The starting design is a helical minibinder of 94 residues that rests its first and third helices against loops of its target, an endoribonuclease L-PSP from Burkholderiaceae.

Target sequence: MIKRINPNARASQAVRYGDNFVTGGVVAEDMSEDIVGQTKQVLKVVDDLLADADLTKNNLTRIQIWLSDIANFEGMNSVYDKWVDGSEKPVRATVESKLAHPGYLIEIQAFAYTG

Starting design: GLTPEEQAVADFPAVRKDFFKEYLRILKENGAVDPDVAAELVTRAARRMEEARRRGAAAGAAELAARLHRSFVDELLAVEEYTRREYAEWLRRQ

The two are predicted to dock like this:
């Protein structure tokens, strides 16, 4: 059984299939913010998508992070580290890549397991 | 709080924020951003970034100001190129 969360004409924001959960690539709604602001926006969306699936950060297994400029690594971590504090830690990978709009500084895809 | 060095270059994120707020406002109102309009926004932001670079250098943060200036100028150029491609595609759909 595949459950699709907030589908539109192009994609779902998240999908639950069996005991697995995955988000799409999450970017900031307001790209005028700096790396700290964009990271906060993105992580808030991840929290909301987990909650829509009756999950929490403790269900996370993997976090994939793309940064448009790797120099933003410490700025992103300043937000991320607070966000995961007190929770079980997923595996994480962070790389540099061009994103779909030059104003996006960060994109995150999150993976979780229900069991 | 901000370190003295961070305070000396605080103009850079402010200029970036103003640029994207206006860009996004135009996109929302018109469905696309005309490349000539984008070029004008880029020109104004670039002038403000050069002023911010000079202020940061004068305040003792020259290396950090230069790095931020390069990063933002590269971003502005990428926005111009992105806008030309997106506008051409938007026109084909009209």
């Amino acid at each position: 059984m595949i459950k699709r969360i907030n589908p539109n004409a192009r994609a779902s924001q998240a999908v639950r299939y069996g005991d697995n959960f995955v988000t799409g690539g999450v970017v900031a709604e307001d790209m005028s913010e700096d790396i700290v602001g964009q990271t906060k926006q993105v992580l808030k969306v991840v929290d909301d998508l987990l909650a829509d699936a009756d999950l929490t950060k403790n269900n996370l297994t993997r976090i994939q992070i793309w940064l448009s400029d790797i120099a933003n690594f410490e700025g992103m971590n300043s937000v991320y580290d607070k966000w995961v504090d007190g929770s079980e830690k997923p595996v994480r990978a962070t790389v540099e890549s061009k994103l779909a709009h030059p104003g996006y500084l960060i994109e995150i895809q999150a993976f979780a397991y229900t069991g | 709080g901000l370190t003295p060095e961070e305070q000396a270059v605080a103009d850079f994120p402010a200029v970036r924020k103003d640029f994207f707020k206006e860009y996004l406002r135009i996109l929302k109102e018109n469905g696309a951003v005309d490349p000539d309009v984008a070029a004008e926004l880029v020109t104004r932001a670039a002038r403000r970034m050069e002023e911010a670079r000079r202020r940061g250098a004068a305040a003792g943060a020259a290396e950090l100001a230069a790095r931020l200036h390069r990063s933002f100028v590269d971003e502005l150029l990428a926005v111009e190129e992105y806008t030309r491609r997106e506008y051409a595609e938007w026109l084909r759909r009209q």

From helix 1, the binder's Arg16 hydrogen-bonds to the backbone of the target's Met31, Glu33 and Gly103 and lies against Leu105. Beside it, Lys17 rests on the target's Ser32 and forms a salt bridge with Glu33, while Phe20 covers the target's Met31, Ser32 and Gly103. From helix 3, Ala78, Val79 and Tyr82 gather around the target's Pro102, with Tyr82 also reaching His101.

The structures and all effects on binding described here are a model's predictions, presumably reasonable guesses, and none has been measured. Each mutant is compared with the parent, meaning the best design up to that point.

## Mutant 1: E63G/E75Q

With E63G/E75Q, both in helix 3, the design is predicted to bind more tightly. Position 63 makes no stable contact with the target as either glutamate or glycine. Position 75 only grazes the target's Pro102, Gly103 and Leu105, before and after. Glutamine keeps the shape of glutamate but drops the charge, which may suit a spot beside nonpolar side chains and exposed backbone. This mutant alone cannot say which substitution matters. Both are carried forward.

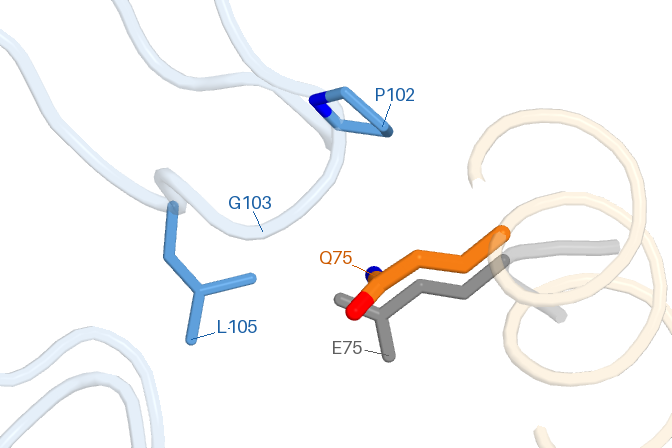
E75Q beside the target's Pro102, Gly103 and Leu105, with the old side chain in gray, the new one in orange and target residues in blue. Throughout, dashed lines are the polar contacts of just the one model drawn; the text counts only contacts that most of the models share.

## Mutant 2: L24F

L24F, in helix 1, is predicted to bind much more weakly. The parent's Leu24 sits against the target's Met31, whereas phenylalanine leaves Met31 and only brushes Glu29. A hydrogen bond that the parent makes from its Ser71 to the target's Asp69 also disappears. Since that bond comes from another helix, the larger, stiffer ring may be shifting how the whole binder sits. Leu24 stays.

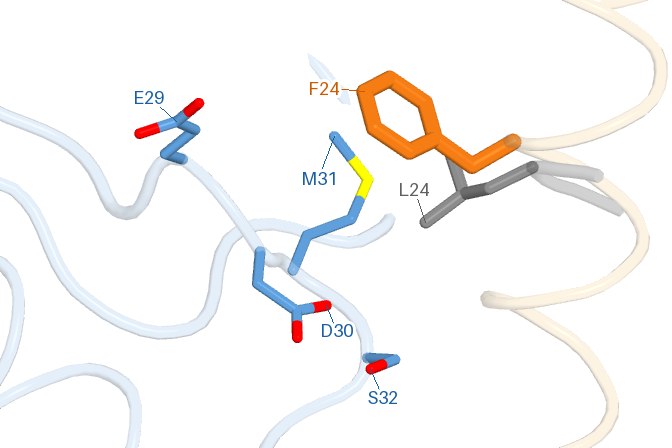
L24F with the target's Glu29, Asp30, Met31 and Ser32.

## Mutant 3: A78Y

Predicted binding is about the same with A78Y, in helix 3. Alanine touches only the target's Pro102. Tyrosine keeps that contact, extends to Lys98 and hydrogen-bonds to the backbone of Leu99. Meanwhile the binder's Phe20 comes away from the target's Met31, so a gain on one loop may be paid for on the other. The parent keeps Ala78.

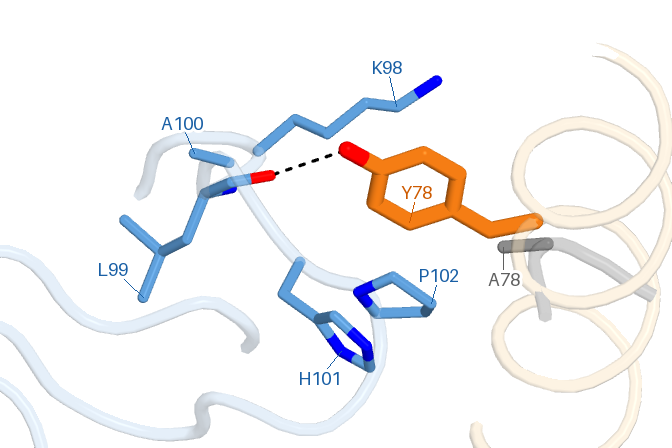
A78Y along the target's loop from Lys98 to Pro102.

## Mutant 4: F20V

The helix 1 mutant F20V is predicted to bind far more weakly. Valine still meets the target's Met31 and Ser32 but no longer reaches Gly103, and a new contact from the binder's Lys21 to Ser32 does not compensate. Glycine has no side chain, so it leaves a stretch of backbone open for a flat ring to cover. The short, branched valine probably cannot span the two loops as phenylalanine does, and it is not kept.

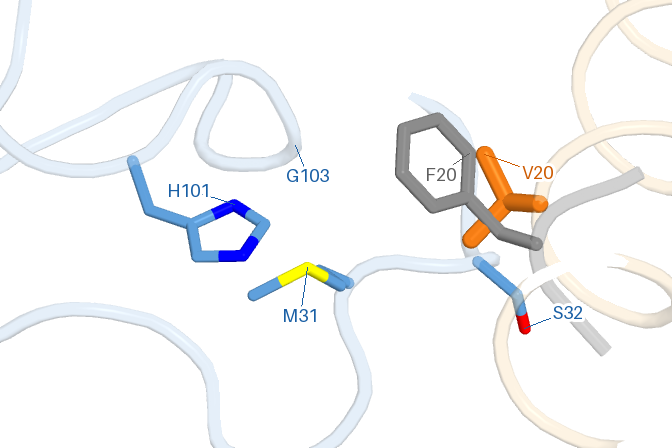
F20V with the target's Met31, Ser32, His101 and Gly103.

## Mutant 5: R16L

R16L, also in helix 1, is predicted to bind much more weakly, and the model can no longer place the binder with confidence. The parent's arginine ties the backbone of the target's Met31 and Glu33 to that of Gly103, while also lying against Leu105. Leucine is shorter and has no side-chain hydrogen-bond donor, so it presumably cannot hold these loops. Arg16 is retained.

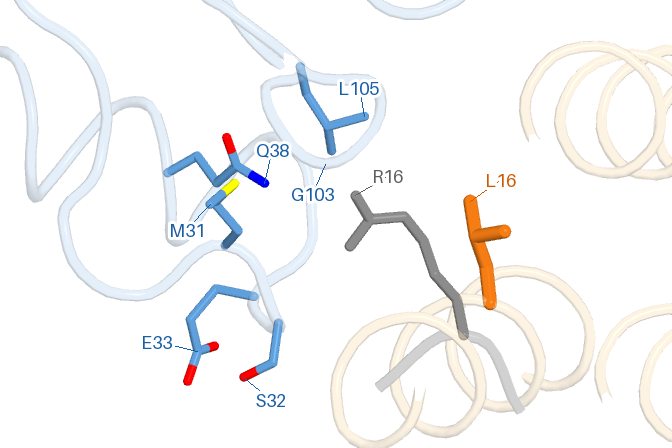
R16L among the target's Met31, Glu33, Gly103 and Leu105.

## Mutant 6: F20Y

For F20Y, the prediction is much weaker binding. Tyrosine keeps the ring's contacts with the target's Met31, Ser32 and Gly103, and even adds a hydrogen bond to the Gly103 backbone. Elsewhere, however, the binder's Arg16 loses its bond to the Glu33 backbone, and its Ser71 loses the bond to Asp69. The binder's Arg93 also comes close to the target's Arg10, pairing like charges. Making room for the hydroxyl seems to move the binder at a cost greater than the new bond repays. The parent is unchanged.

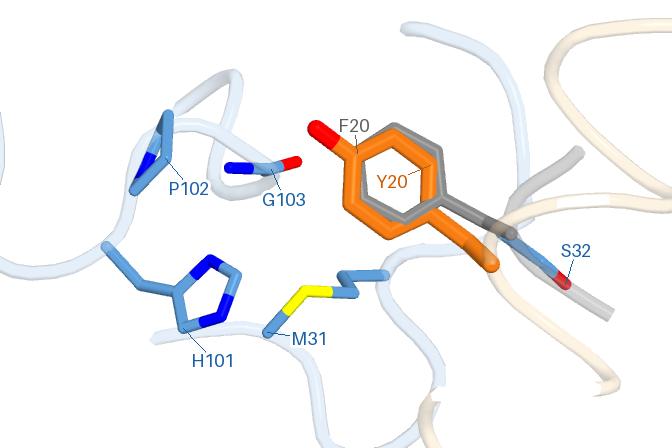
F20Y between the target's Met31 and Ser32 and its loop from His101 to Gly103.

## Mutant 7: P13N

P13N, in helix 1, is predicted to bind more tightly. Proline has no lasting contact with the target, while asparagine lightly touches the target's Asp34. A small, neutral polar group is a reasonable neighbor for that carboxylate. Replacing proline also restores a backbone NH, which could relax the helix just ahead of the binder's Arg16. The new contact is faint, so either explanation is tentative. Asn13 joins the parent.

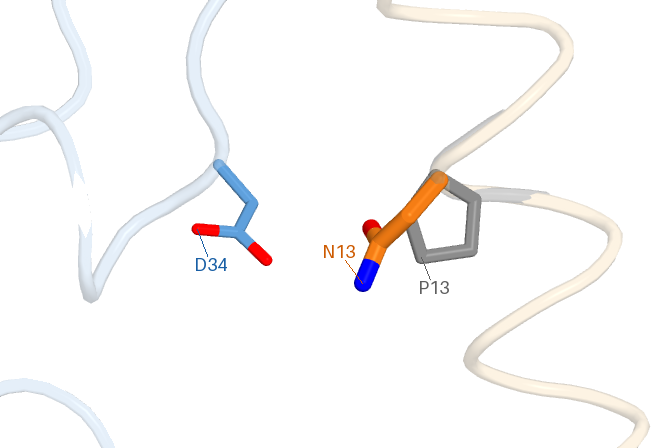
P13N next to the target's Asp34.

## Mutant 8: A62P

A62P, in helix 3, leaves predicted binding essentially unchanged. Neither alanine nor proline has a stable contact with the target here. Proline often disrupts a helix, but this position lies near the start of one, where it is more easily accommodated. The substitution is not carried forward.

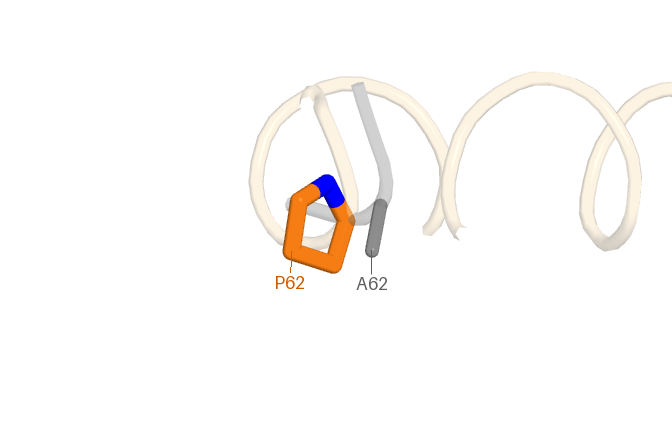
A62P, with no target residue close enough to be drawn.

## Mutant 9: K17E

The helix 1 charge reversal K17E is predicted to bind more weakly. Lysine lies against the target's Ser32 and pairs with Glu33. Glutamate loses the salt bridge and only skims Ser32. This target loop also carries Asp30 and Asp34, so a positive side chain is its natural partner, and losing that pairing is the likely cost. Lys17 stays.

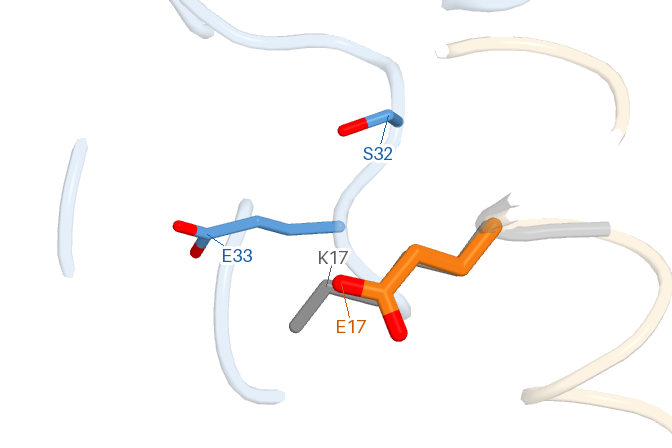
K17E facing the target's Ser32 and Glu33.

## Mutant 10: F20I

Much weaker binding is predicted for F20I. Like valine, isoleucine holds on to the target's Met31 and Ser32 but misses Gly103, and the binder's Lys21 again settles on Ser32. In addition, the binder's Leu24 parts from Met31 and its Ala78 from Pro102. Hydrophobicity alone is apparently not enough, and the reach and flat shape of the ring seem to matter. The parent keeps Phe20.

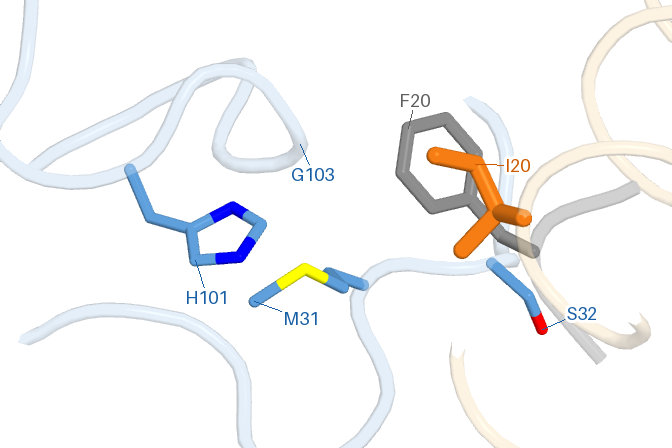
F20I with the target's Met31, Ser32, His101 and Gly103.

## Mutant 11: Q75E

Q75E restores the starting residue at this helix 3 position and is predicted to bind more weakly. Glutamine grazes the target's Pro102 and Leu105, and glutamate grazes these and Gly103, so the contacts say little. Because Gly63 remains in place, this mutant isolates position 75 and suggests that glutamine contributed to the gain in mutant 1. An amide can donate a hydrogen bond to a backbone carbonyl, whereas a carboxylate cannot and is costly to shield from water. Gln75 is retained.

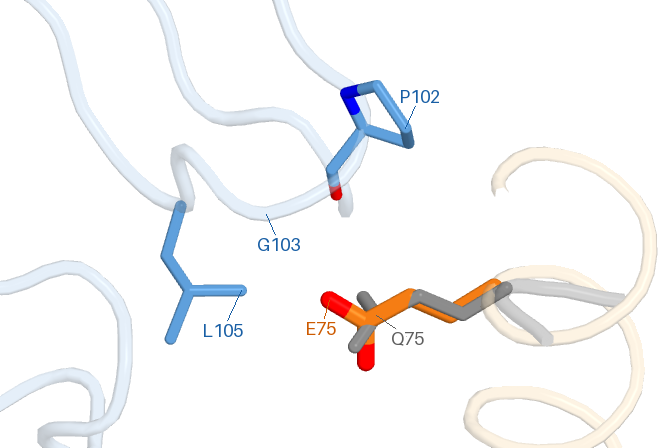
Q75E beside the target's Pro102, Gly103 and Leu105.

## Mutant 12: R16W

With R16W, the design is predicted to bind far more weakly. As with leucine, no reliable placement of the binder emerges. Tryptophan offers bulk and a ring NH, but it is rigid and uncharged, and probably cannot reproduce the way arginine fans out toward the backbone of the target's Met31, Glu33 and Gly103. The parent is unchanged.

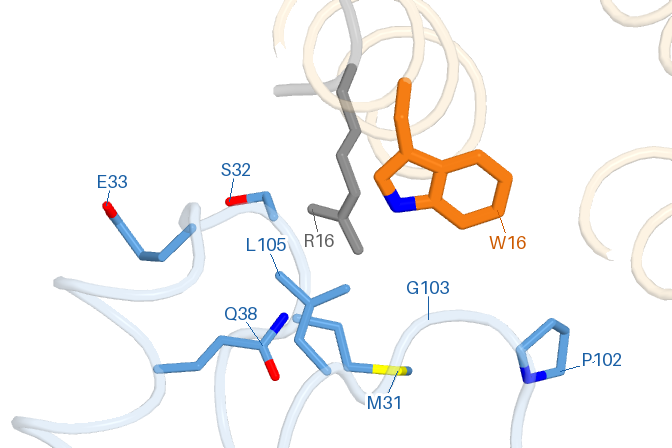
R16W among the target's Met31, Glu33, Gly103 and Leu105.

## Mutant 13: L41M/A52V

L41M/A52V is predicted to bind about as tightly as the parent. Both positions belong to helix 2, and neither engages the target before or after. These modest hydrophobic swaps appear to be tolerated as a pair, though their separate effects are unknown. Neither is carried forward.

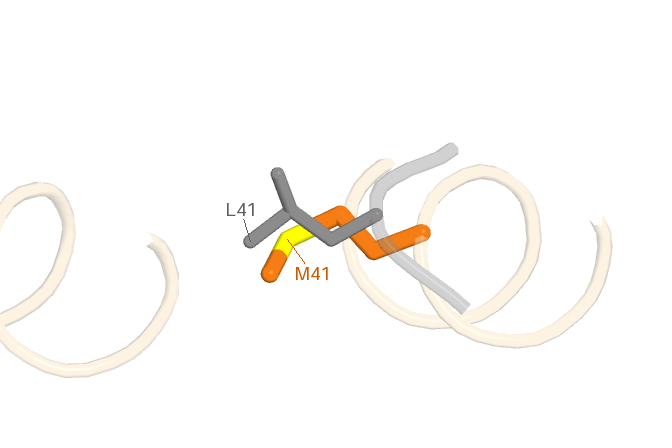
L41M, with no target residue near enough to be shown.

## Mutant 14: K17L

K17L is predicted to bind much more weakly. Leucine keeps the contact with the target's Ser32 but cannot form the salt bridge with Glu33, and a new hydrogen bond from the binder's Arg16 to the Ser32 backbone does not make up for it. Together with K17E, this points to the positive charge as lysine's main contribution. The contacts do not explain why leucine fares worse than the opposite charge does. The parent keeps Lys17.

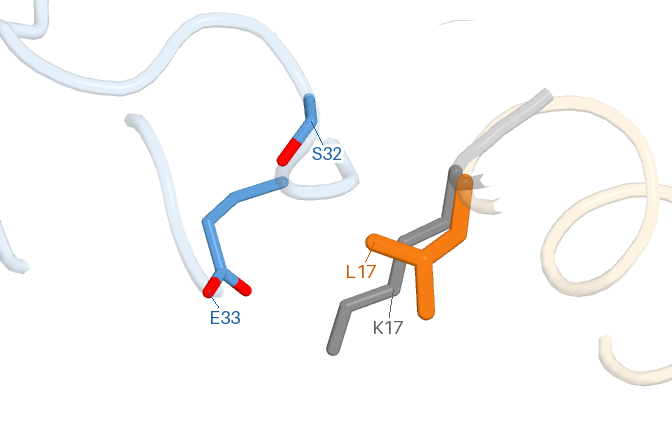
K17L facing the target's Ser32 and Glu33.

## Mutant 15: A78K/V79E

The helix 3 pair A78K/V79E is predicted to bind far more weakly. In the parent, both residues sit against the target's Pro102. In the mutant, Glu79 still does, but Lys78 hardly reaches it. Proline's nonpolar ring offers nothing to a charged group, which may explain the loss. Tyrosine was tolerated at position 78, so size alone is an unlikely cause there, but the blame cannot be divided between the two substitutions. Neither is kept.

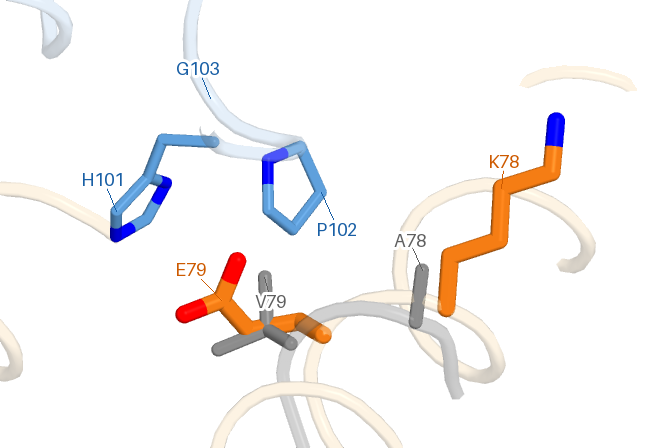
A78K/V79E near the target's His101, Pro102 and Gly103.

## Mutant 16: F20L/S71F

Combining F20L in helix 1 with S71F in helix 3 gives much weaker predicted binding. Leu20 touches only the target's Ser32, giving up Met31 and Gly103. Phe71 replaces serine's hydrogen bond to the target's Asp69 with a nonpolar contact, a poor match for a carboxylate. The binder's Lys21 gains a salt bridge with the target's Asp30, which does not offset these losses. The result fits the other position 20 mutants, but either substitution could be responsible, and both are dropped.

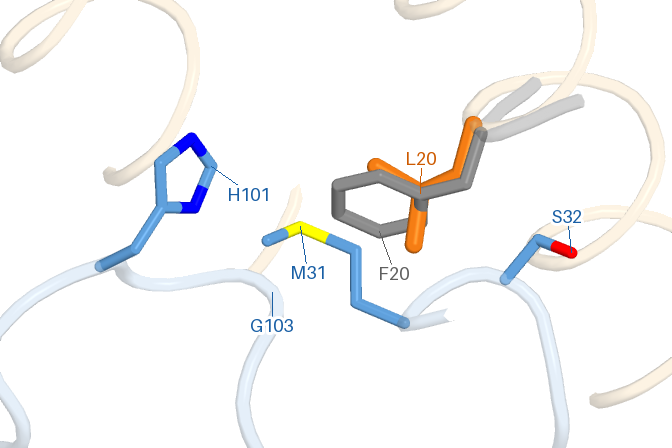
F20L with the target's Met31, Ser32, His101 and Gly103.

## Mutant 17: M49F

M49F, in helix 2, is predicted to bind more tightly. Neither side chain makes a stable contact with the target, and the only change at the interface is that the binder's Leu24 leaves the target's Met31. The contacts therefore do not explain the gain. Phenylalanine may firm up the packing among the binder's own helices, but that is conjecture. The substitution is kept.

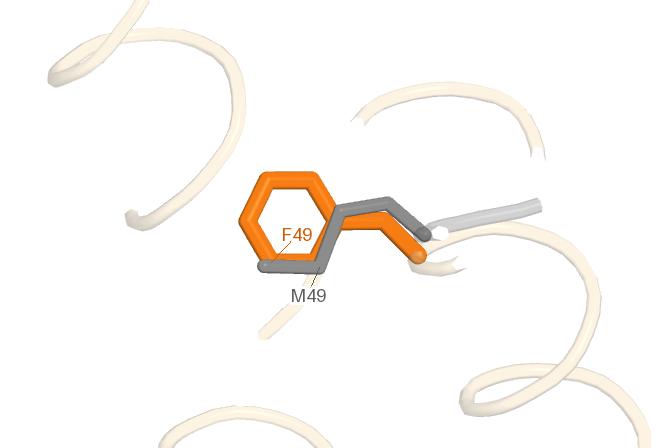
M49F, with no target residue within drawing range.

## The final design

The best design overall is mutant 17, which carries P13N/M49F/E63G/E75Q and is predicted to bind far more tightly than the starting design.

Final design: GLTPEEQAVADFNAVRKDFFKEYLRILKENGAVDPDVAAELVTRAARRFEEARRRGAAAGAAGLAARLHRSFVDQLLAVEEYTRREYAEWLRRQ

Its interface is modelled with confidence. The binder's Arg16, Phe20, Ala78, Val79 and Tyr82 keep their starting contacts, and Lys17 keeps its salt bridge. Asn13 now rests against the target's Asp34, Ser71 hydrogen-bonds to Asp69, and Gln75 hydrogen-bonds to the backbone of Pro102.

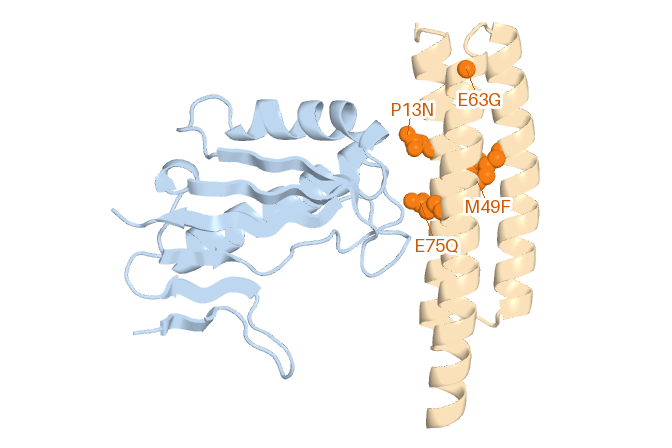
The whole final complex, with the target in pale blue, the binder in pale orange and the side chains that differ from the start as orange spheres.

## What this target wants

The predictions favor a binder that bridges the target's loops around Met31 and Pro102, with three helix 1 positions carrying the interface. Position 16 calls for arginine, to hydrogen-bond to the backbone of both loops. Position 17 calls for a positive side chain facing the target's Glu33. Position 20 calls for phenylalanine, whose plain ring covers the target's Met31, Ser32 and Gly103. Smaller aliphatic residues there lose reach, and tyrosine appears to disturb the fit.

On helix 3, the predictions favor uncharged residues around the target's Pro102: glutamine at binder position 75, with Ala78, Val79 and Tyr82 supplying the packing, although Tyr82 is never varied. Small polar residues at binder positions 13 and 71 suit the target's Asp34 and Asp69, with less direct evidence for Ser71. Away from the interface, phenylalanine is preferred to methionine at position 49.

The predictions argue against hydrophobic replacements for the binder's Arg16 or Lys17, acidic residues at positions 17 and 75, a charged pair at 78 and 79, and phenylalanine at 24. They also give no reason to chase extra contacts for their own sake, since a new hydrogen bond brings no modelled gain here when it comes at the expense of the existing fit.